Designing a minibinder against a bacterial tRNA-binding protein

How can a small helical protein hold on to a surface where long, flexible, positively charged side chains lie among prolines and exposed loops? That was the problem posed by this site on a bacterial tRNA-binding protein.

Here is the target: MAAQAPDPASPTPPPIAPVITIEDFARVSVRVGTVVDAQPFPEARKPAIRLWVDFGPPLGVRQSSAQLTVHYTPDRLIGRQVLAVVNLPPRRVAGFESQVLVLGLPDGNGDVVLLRPDFLVPNGGAMY

And here is the 88-residue starting binder: MKRMNREGLSRDEKVRELRRLASEYEEIVEEMLAEVESKEKTMLNRLLIKDYDFGLSELAYIKRELKKPDADVDKLVDGYNSVVDQLN

Predicted structure:
């Protein structure tokens, strides 16, 4: 994140991607899950937390590396619901297999704030 | 870069080859990361930056683990090949 020198007005958002179809959107599988474990990830190149997220059957528990250390600690993540893309290829990161992409938004400083449902919902619920 | 072929290699040969490939690919991925970091921060470019960072984390890990006499070299080759598959 750059220094705070820019004016207080909101920056221009990035351009939106080209138009897609409903079928395109449906190919991305986003599910809700609950963090059942979280651990520091000191081996990662950038500060990160390792997450284990329960999506309910048939997916079960999947793991992820997420760069969340500004706003979150491992102990505060346990029990929280999150949203993740579950149908991307896994990635290797410092000896850890990251299987799902946990979703977030940048705040005013560019630091990640997690997405979660407004109310608790069953694990494995699909975003539409 | 291409996947490492370990067929017919001894453990020592795997270690030497993997160390060489990991160092070589690390330089390439650092260049790819620097290029994307210079571009507009679209969703795609933000995701590529994250993927390149993950790959660099794995390559550095591989190099550190290869220094250990009891390293599981075949697992580390799998990790290297996974980075190639993801980033190519």
């Amino acid at each position: 994140m750059a220094a705070q020198a820019p004016d207080p007005a909101s920056p221009t958002p990035p351009p939106i991607a080209p138009v897609i179809t409903i079928e395109d959107f449906a190919r991305v599988s986003v599910r809700v899950g609950t963090v059942v474990d979280a651990q520091p990830f000191p081996e990662a190149r950038k500060p990160a937390i390792r997450l284990w997220v329960d999506f309910g059957p048939p997916l079960g528990v999947r793991q992820s590396s997420a760069q969340l250390t500004v706003h979150y600690t491992p102990d505060r993540l346990i029990g929280r619901q999150v949203l993740a893309v579950v149908n991307l290829p896994p990635r290797r990161v410092a000896g850890f297999e990251s299987q799902v992409l946990v979703l977030g938004l940048p705040d005013g400083n560019g630091d990640v704030v997690l997405l979660r449902p407004d109310f608790l919902v069953p694990n494995g619920g699909a975003m539409y | 870069m291409k996947r490492m072929n370990r067929e017919g290699l001894s453990r020592d040969e795997k270690v030497r080859e993997l160390r060489r490939l990991a160092s070589e690919y690390e330089e390439i991925v650092e260049e790819m990361l620097a290029e994307v970091e210079s571009k507009e921060k679209t969703m795609l470019n933000r995701l590529l930056i994250k993927d390149y960072d993950f790959g660099l984390s794995e390559l550095a890990y591989i190099k550190r683990e290869l220094k250990k006499p009891d390293a599981d070299v075949d697992k580390l080759v799998d990790g290297y090949n996974s980075v190639v598959d993801q980033l190519n």

None of these binders was made or assayed, so every structure and binding effect is a prediction. In each round, a script introduced mutations into the best design so far, which we will call the template. They were carried forward only when the variant became the new template.

Round 1. With D53P and Y61W applied, both in helix 2, predicted binding was greatly reduced. The binder's D53 had formed a salt bridge with target R45 and a hydrogen bond with Q67, while its Y61 lay against target A94 and G95. The variant could not be placed reliably. Proline removes the charge and tends to disrupt helices, though the bulkier tryptophan may also have mattered.

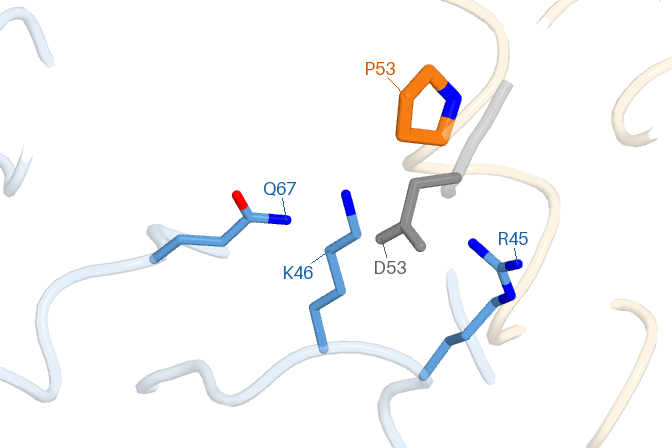
D53P laid onto the template's pose near target R45, K46 and Q67, with the old side chain gray, the new one orange and target residues blue. These views use one predicted model apiece and draw its polar contacts as dashes; the text counts only contacts that most of the models share.

Round 2. Under K41Y in a loop and G79Y in helix 3, modelled binding was worse. Y41, like the lysine, only grazed the region around target P14, while Y79 leaned on target R92, which glycine had scarcely reached. Binder E40 lost its contact with target P15, a possible cause, although binder E30 gained a salt bridge to target R45.

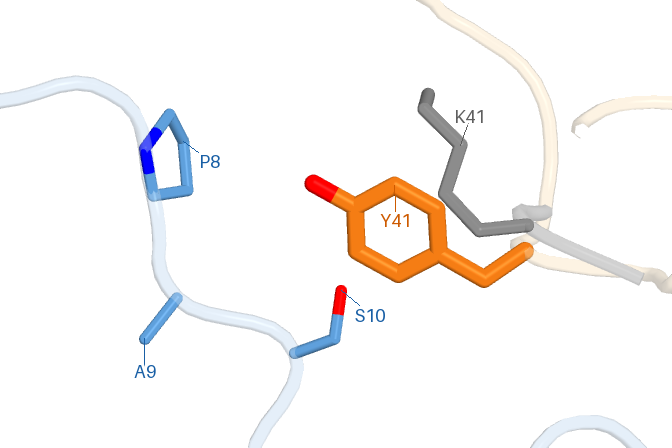
K41Y with target P8, A9 and S10.

Round 3. For S57E in helix 2 and Q86Y in helix 3, the computed result was much weaker binding. E57 kept serine's hydrogen bond to the backbone of target R45, and Y86 added one to that of R92. But the binder shifted, separating its D53 from target Q67 and bringing its K75 near the like charge of target R92. Perhaps the larger side chains could not fit the original arrangement.

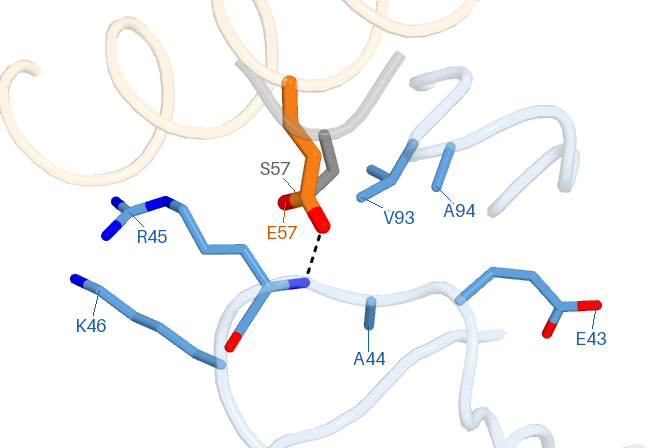
S57E with target A44, R45, V93 and A94.

Round 4. The L48K and Q86N variant was predicted to be about as able to bind as the template. Position 48, in helix 2, made no lasting contact either way. N86 stayed against target R91 and added a hydrogen bond to the backbone of P90, without evident net benefit.

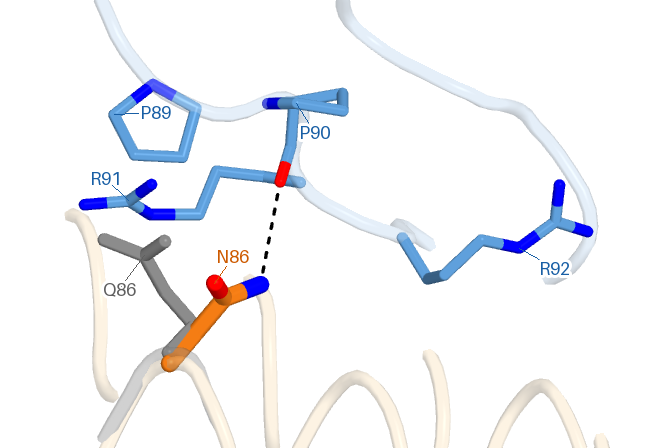
Q86N with target P89, P90, R91 and R92.

Round 5. Here was the prediction for E40M in a loop and D51G in helix 2: binding was down. Methionine rested on target P15 as glutamate had, but glycine gave up the salt bridge to target R91. That loss, along with glycine's weak preference for helices, plausibly outweighed new contacts from binder R46 to target T12 and P14.

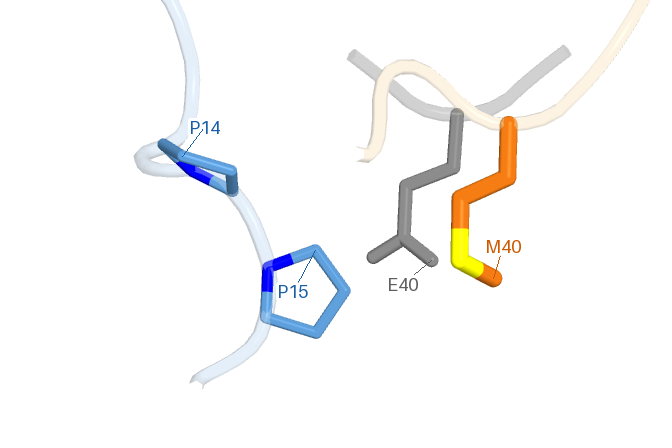
E40M with target P14 and P15.

Round 6. With K41M and S57W applied, expected binding fell sharply. Position 41 remained peripheral. Tryptophan exchanged serine's hydrogen bond to the target's R45 backbone for one to the E43 backbone, and the binder moved. Its D53 lost target K46 and Q67, and its F54 lost target S65, suggesting that the large ring displaced its neighbours.

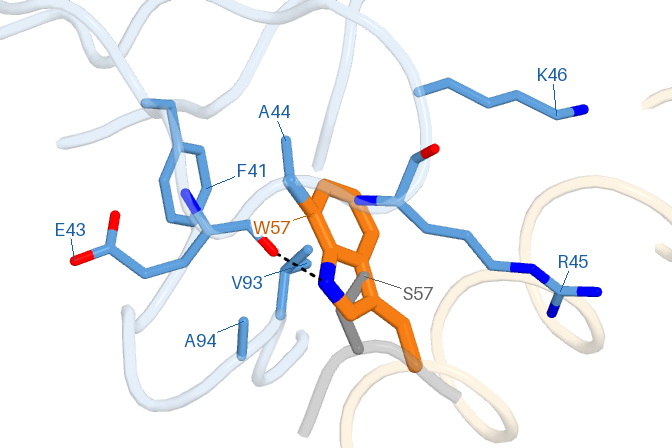
S57W with target E43, A44, R45, V93 and A94.

Round 7. Under E58N and Q86E, predicted binding was far worse, and no dependable arrangement emerged. Consider what E58, in helix 2, had been doing: pairing with target R92 while hydrogen bonding to the backbone of A94 and G95. Shorter, neutral asparagine probably could not do both, though Q86E, beside target R91, may have contributed.

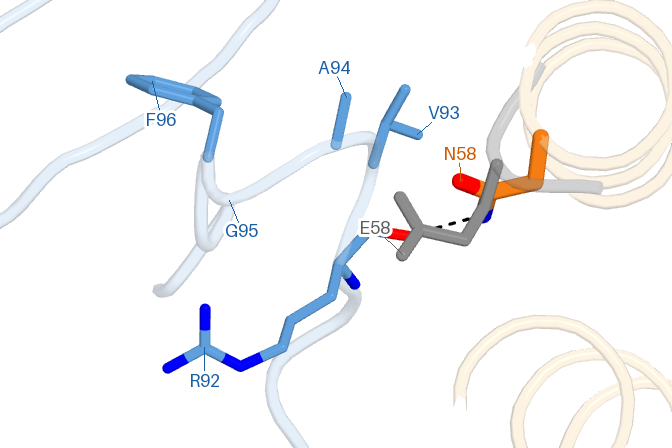
E58N with target R92, A94 and G95.

Round 8. Computation for I49E and E58I, both in helix 2, gave much weaker binding. The binder's placement became uncertain. Its I49 had only skimmed target K46, so suspicion fell again on position 58, where an isoleucine side chain could supply neither the salt bridge nor the hydrogen bonds.

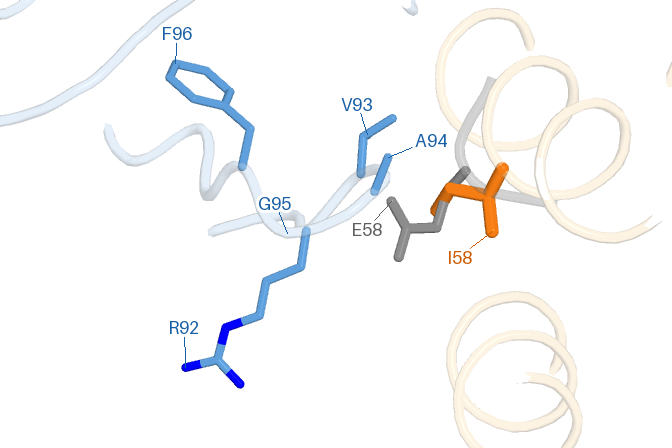
E58I with target R92, A94 and G95.

Round 9. The E37D and S57L variant was predicted to be far less able to bind. No trustworthy complex emerged. E37, in helix 1, had hardly reached target K46, whereas S57 had nestled among target R45, V93 and A94. Leucine's extra bulk and missing hydroxyl seemed the likelier problem.

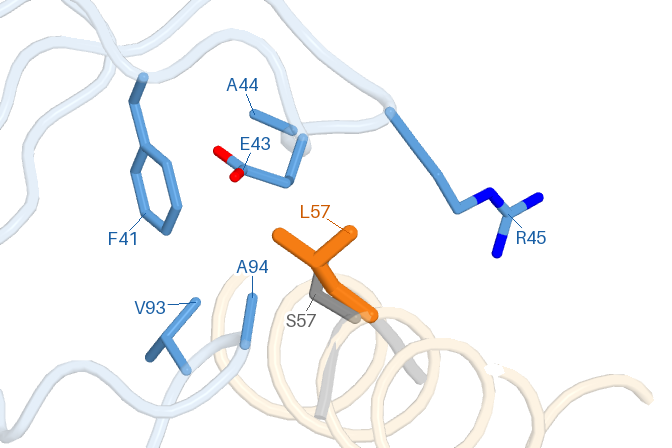
S57L with target R45, V93 and A94.

Round 10. For D53N and R64N in helix 2, the prediction was that binding went down. N53 still hydrogen bonded to target R45, but lost the salt bridge and the link to target Q67. N64 gave up a glancing contact with target E43. Charge at position 53 appeared to matter, even though binder E30 now paired with target R45.

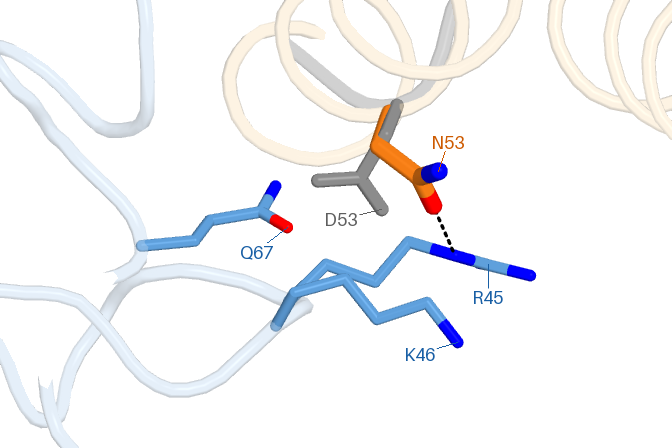
D53N with target R45, K46 and Q67.

Round 11. With D51G and F54Y applied in helix 2, modelled binding was reduced. Tyrosine retained the ring's contacts with target R91 and V93 and hydrogen bonded to the backbone of S65. Glycine again removed the salt bridge to target R91, a plausible cause shared with round 5.

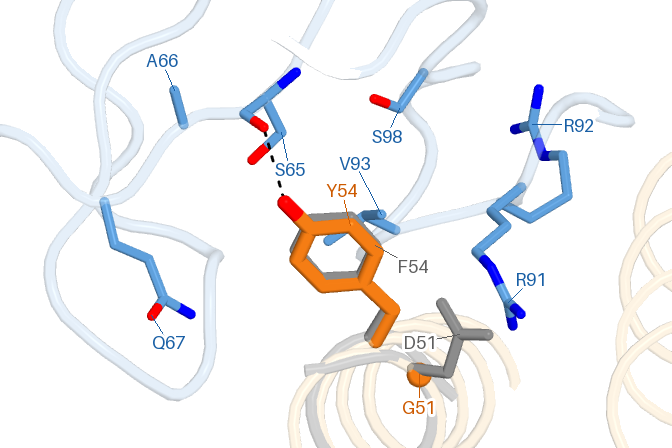
F54Y and D51G with target S65, R91 and V93.

Round 12. Under E37Y and E40Y, computed binding was much worse. Y37 remained marginal to target K46, and Y40 let go of target P15. Elsewhere some contacts formed, but those to target Q67 and S65 slipped. Removing two acids may have weakened attraction to this basic surface.

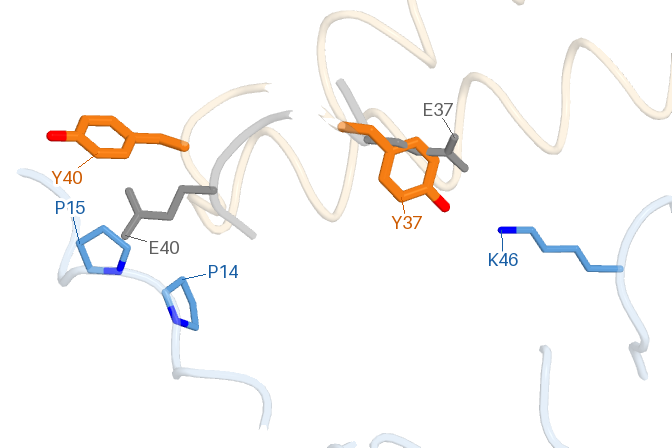
E37Y and E40Y with target P14, P15 and K46.

Round 13. The computed result for S82N and Q86N, both in helix 3, was tighter binding, and this became the template. Serine had simply touched target R92, while N82 hydrogen bonded to the backbone of both P90 and R92. N86 added bonds to target R91 and the P90 backbone. Since Q86N had brought no evident gain in round 4, S82N or the pairing probably made the difference. An amide can both donate and accept hydrogen bonds, which suits exposed backbone.

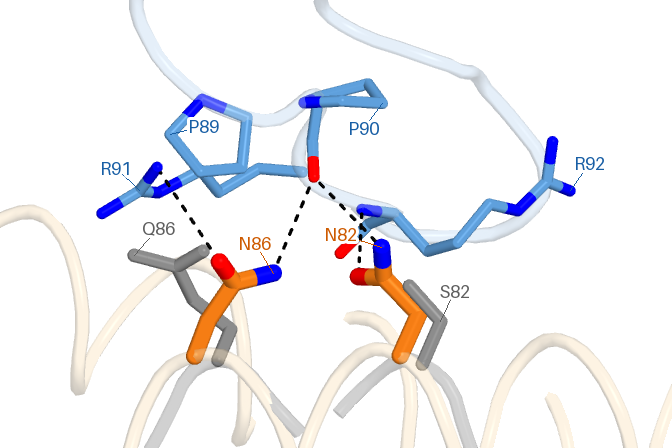
S82N and Q86N with target P90, R91 and R92.

Round 14. The F54D and A71S variant was predicted to be better able to bind, and both mutations were kept. Aspartate retained the contact with target V93 but surrendered those with S65 and R91, while binder K50 gained a hydrogen bond to the target's S65 backbone. Loop position 71 stayed off the interface. Added negative charge may have helped, but the contacts did not fully explain the gain.

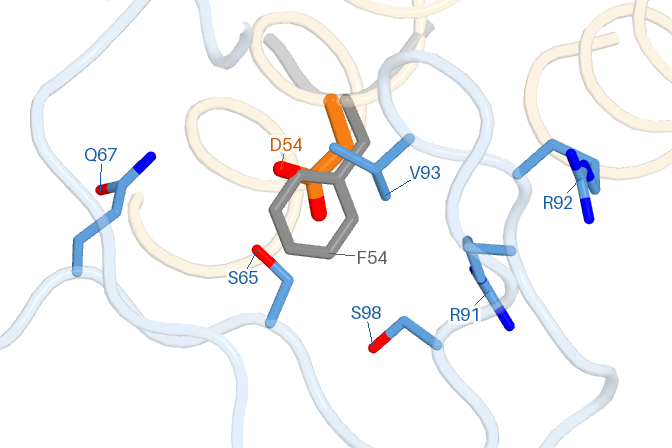
F54D with target S65, R91 and V93.

Round 15. Here was the call for S57F and N86D: predicted binding was far down, with no reliable placement. Phenylalanine removed the hydroxyl that had bonded to the target's R45 backbone, and aspartate lacked asparagine's donor for the P90 backbone. Either could have hurt, but notice that every variant enlarging position 57 had fared badly.

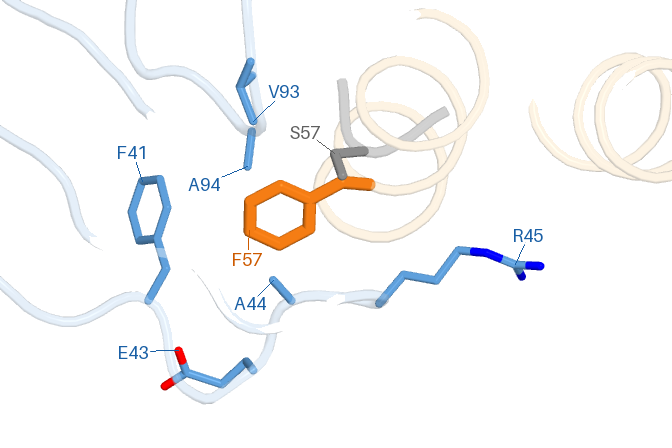
S57F with target R45, V93 and A94.

Round 16. With K68D in a loop and D78E in helix 3, expected binding was roughly maintained, and the template stood. Neither position engaged the target steadily before or after. Extra negative charge away from the interface apparently offered little.

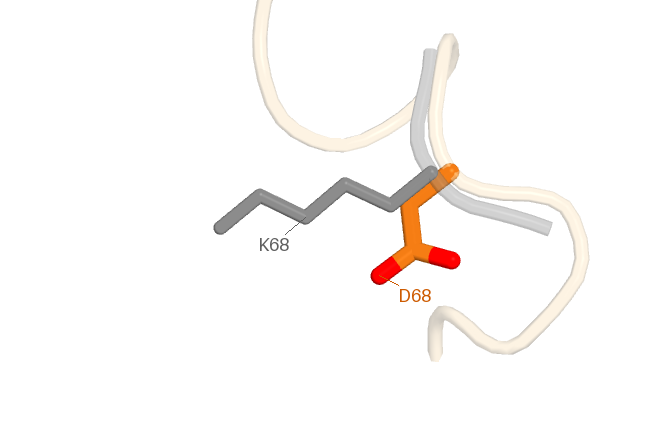
K68D, with no target residue near enough to draw.

Round 17. Under E40L and D51Y, modelled binding was far worse. Leucine preserved the contact with target P15, while tyrosine lay against target R91 in place of the salt bridge. Binder D54 took over that pairing, but binder K50 lost its bond to target S65 and sat near the positive charge of R91. An acid at 54 seemed no substitute for one at 51.

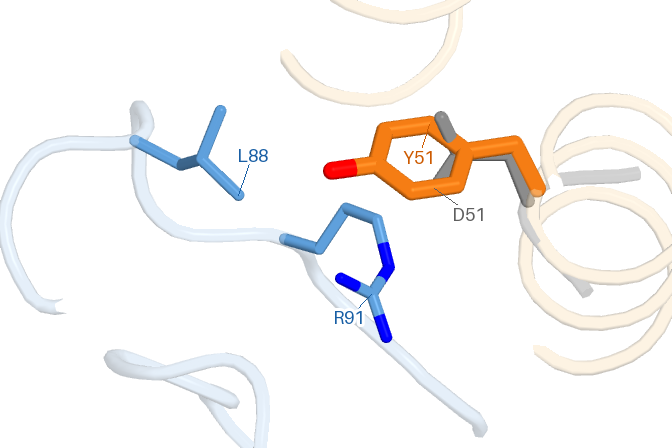
D51Y with target L88 and R91.

Round 18. Computation for M43A in helix 2 and K75F in helix 3 gave tighter binding, and both were kept. Position 43 had no stable contact in either form. K75 had only brushed target R92, whereas F75 settled against it and hydrogen bonded to it through the binder's backbone. Binder E37 also gained a salt bridge to target K46. Replacing a like charge with an aromatic ring plausibly helped, although K75F was never tried alone.

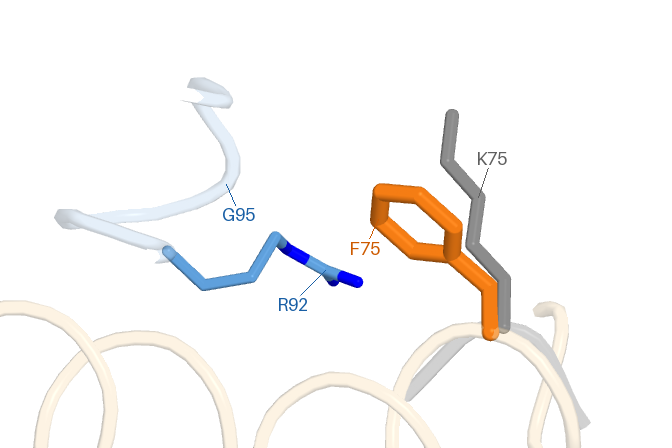
K75F with target R92 and G95.

The best design overall carried M43A, F54D, A71S, K75F, S82N and Q86N. Its interface was modelled with confidence, and it was predicted to bind far better than the starting binder.

Its sequence was: MKRMNREGLSRDEKVRELRRLASEYEEIVEEMLAEVESKEKTALNRLLIKDYDDGLSELAYIKRELKKPDSDVDFLVDGYNNVVDNLN

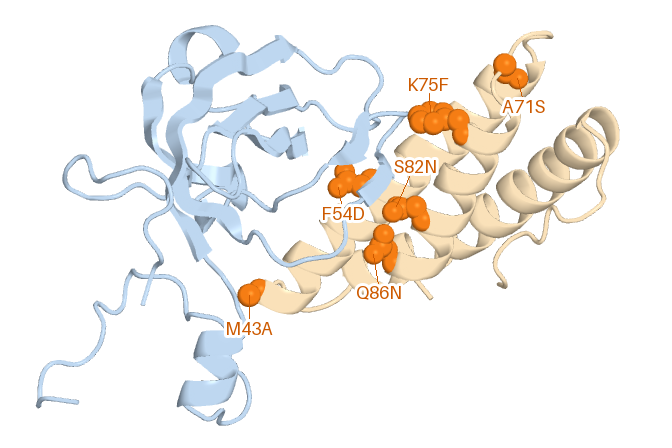
The final complex, with the target pale blue, the binder pale orange and side chains that differ from the start as orange spheres.

So what did this target want from a binder? Along helix 2, the predictions favored precisely placed acids: D51 for target R91, D53 for target R45, and E58 for target R92 and the backbone of A94 and G95. They favored a small hydrogen-bonding serine at binder position 57 and accepted aspartate at 54. The binder's K50, L56 and Y61 supplied surrounding contacts, while its E37 and E40 met target K46 and P15.

Along helix 3, the predictions favored asparagines at 82 and 86, facing the target backbone around P90 to R92, and an uncharged aromatic ring at 75, beside target R92. Because mutations came in pairs, these preferences remained inferences. The changes to avoid were adding bulk at 57, putting proline or glycine into the binding face of helix 2, and stripping away the acids that paired with the target's arginines.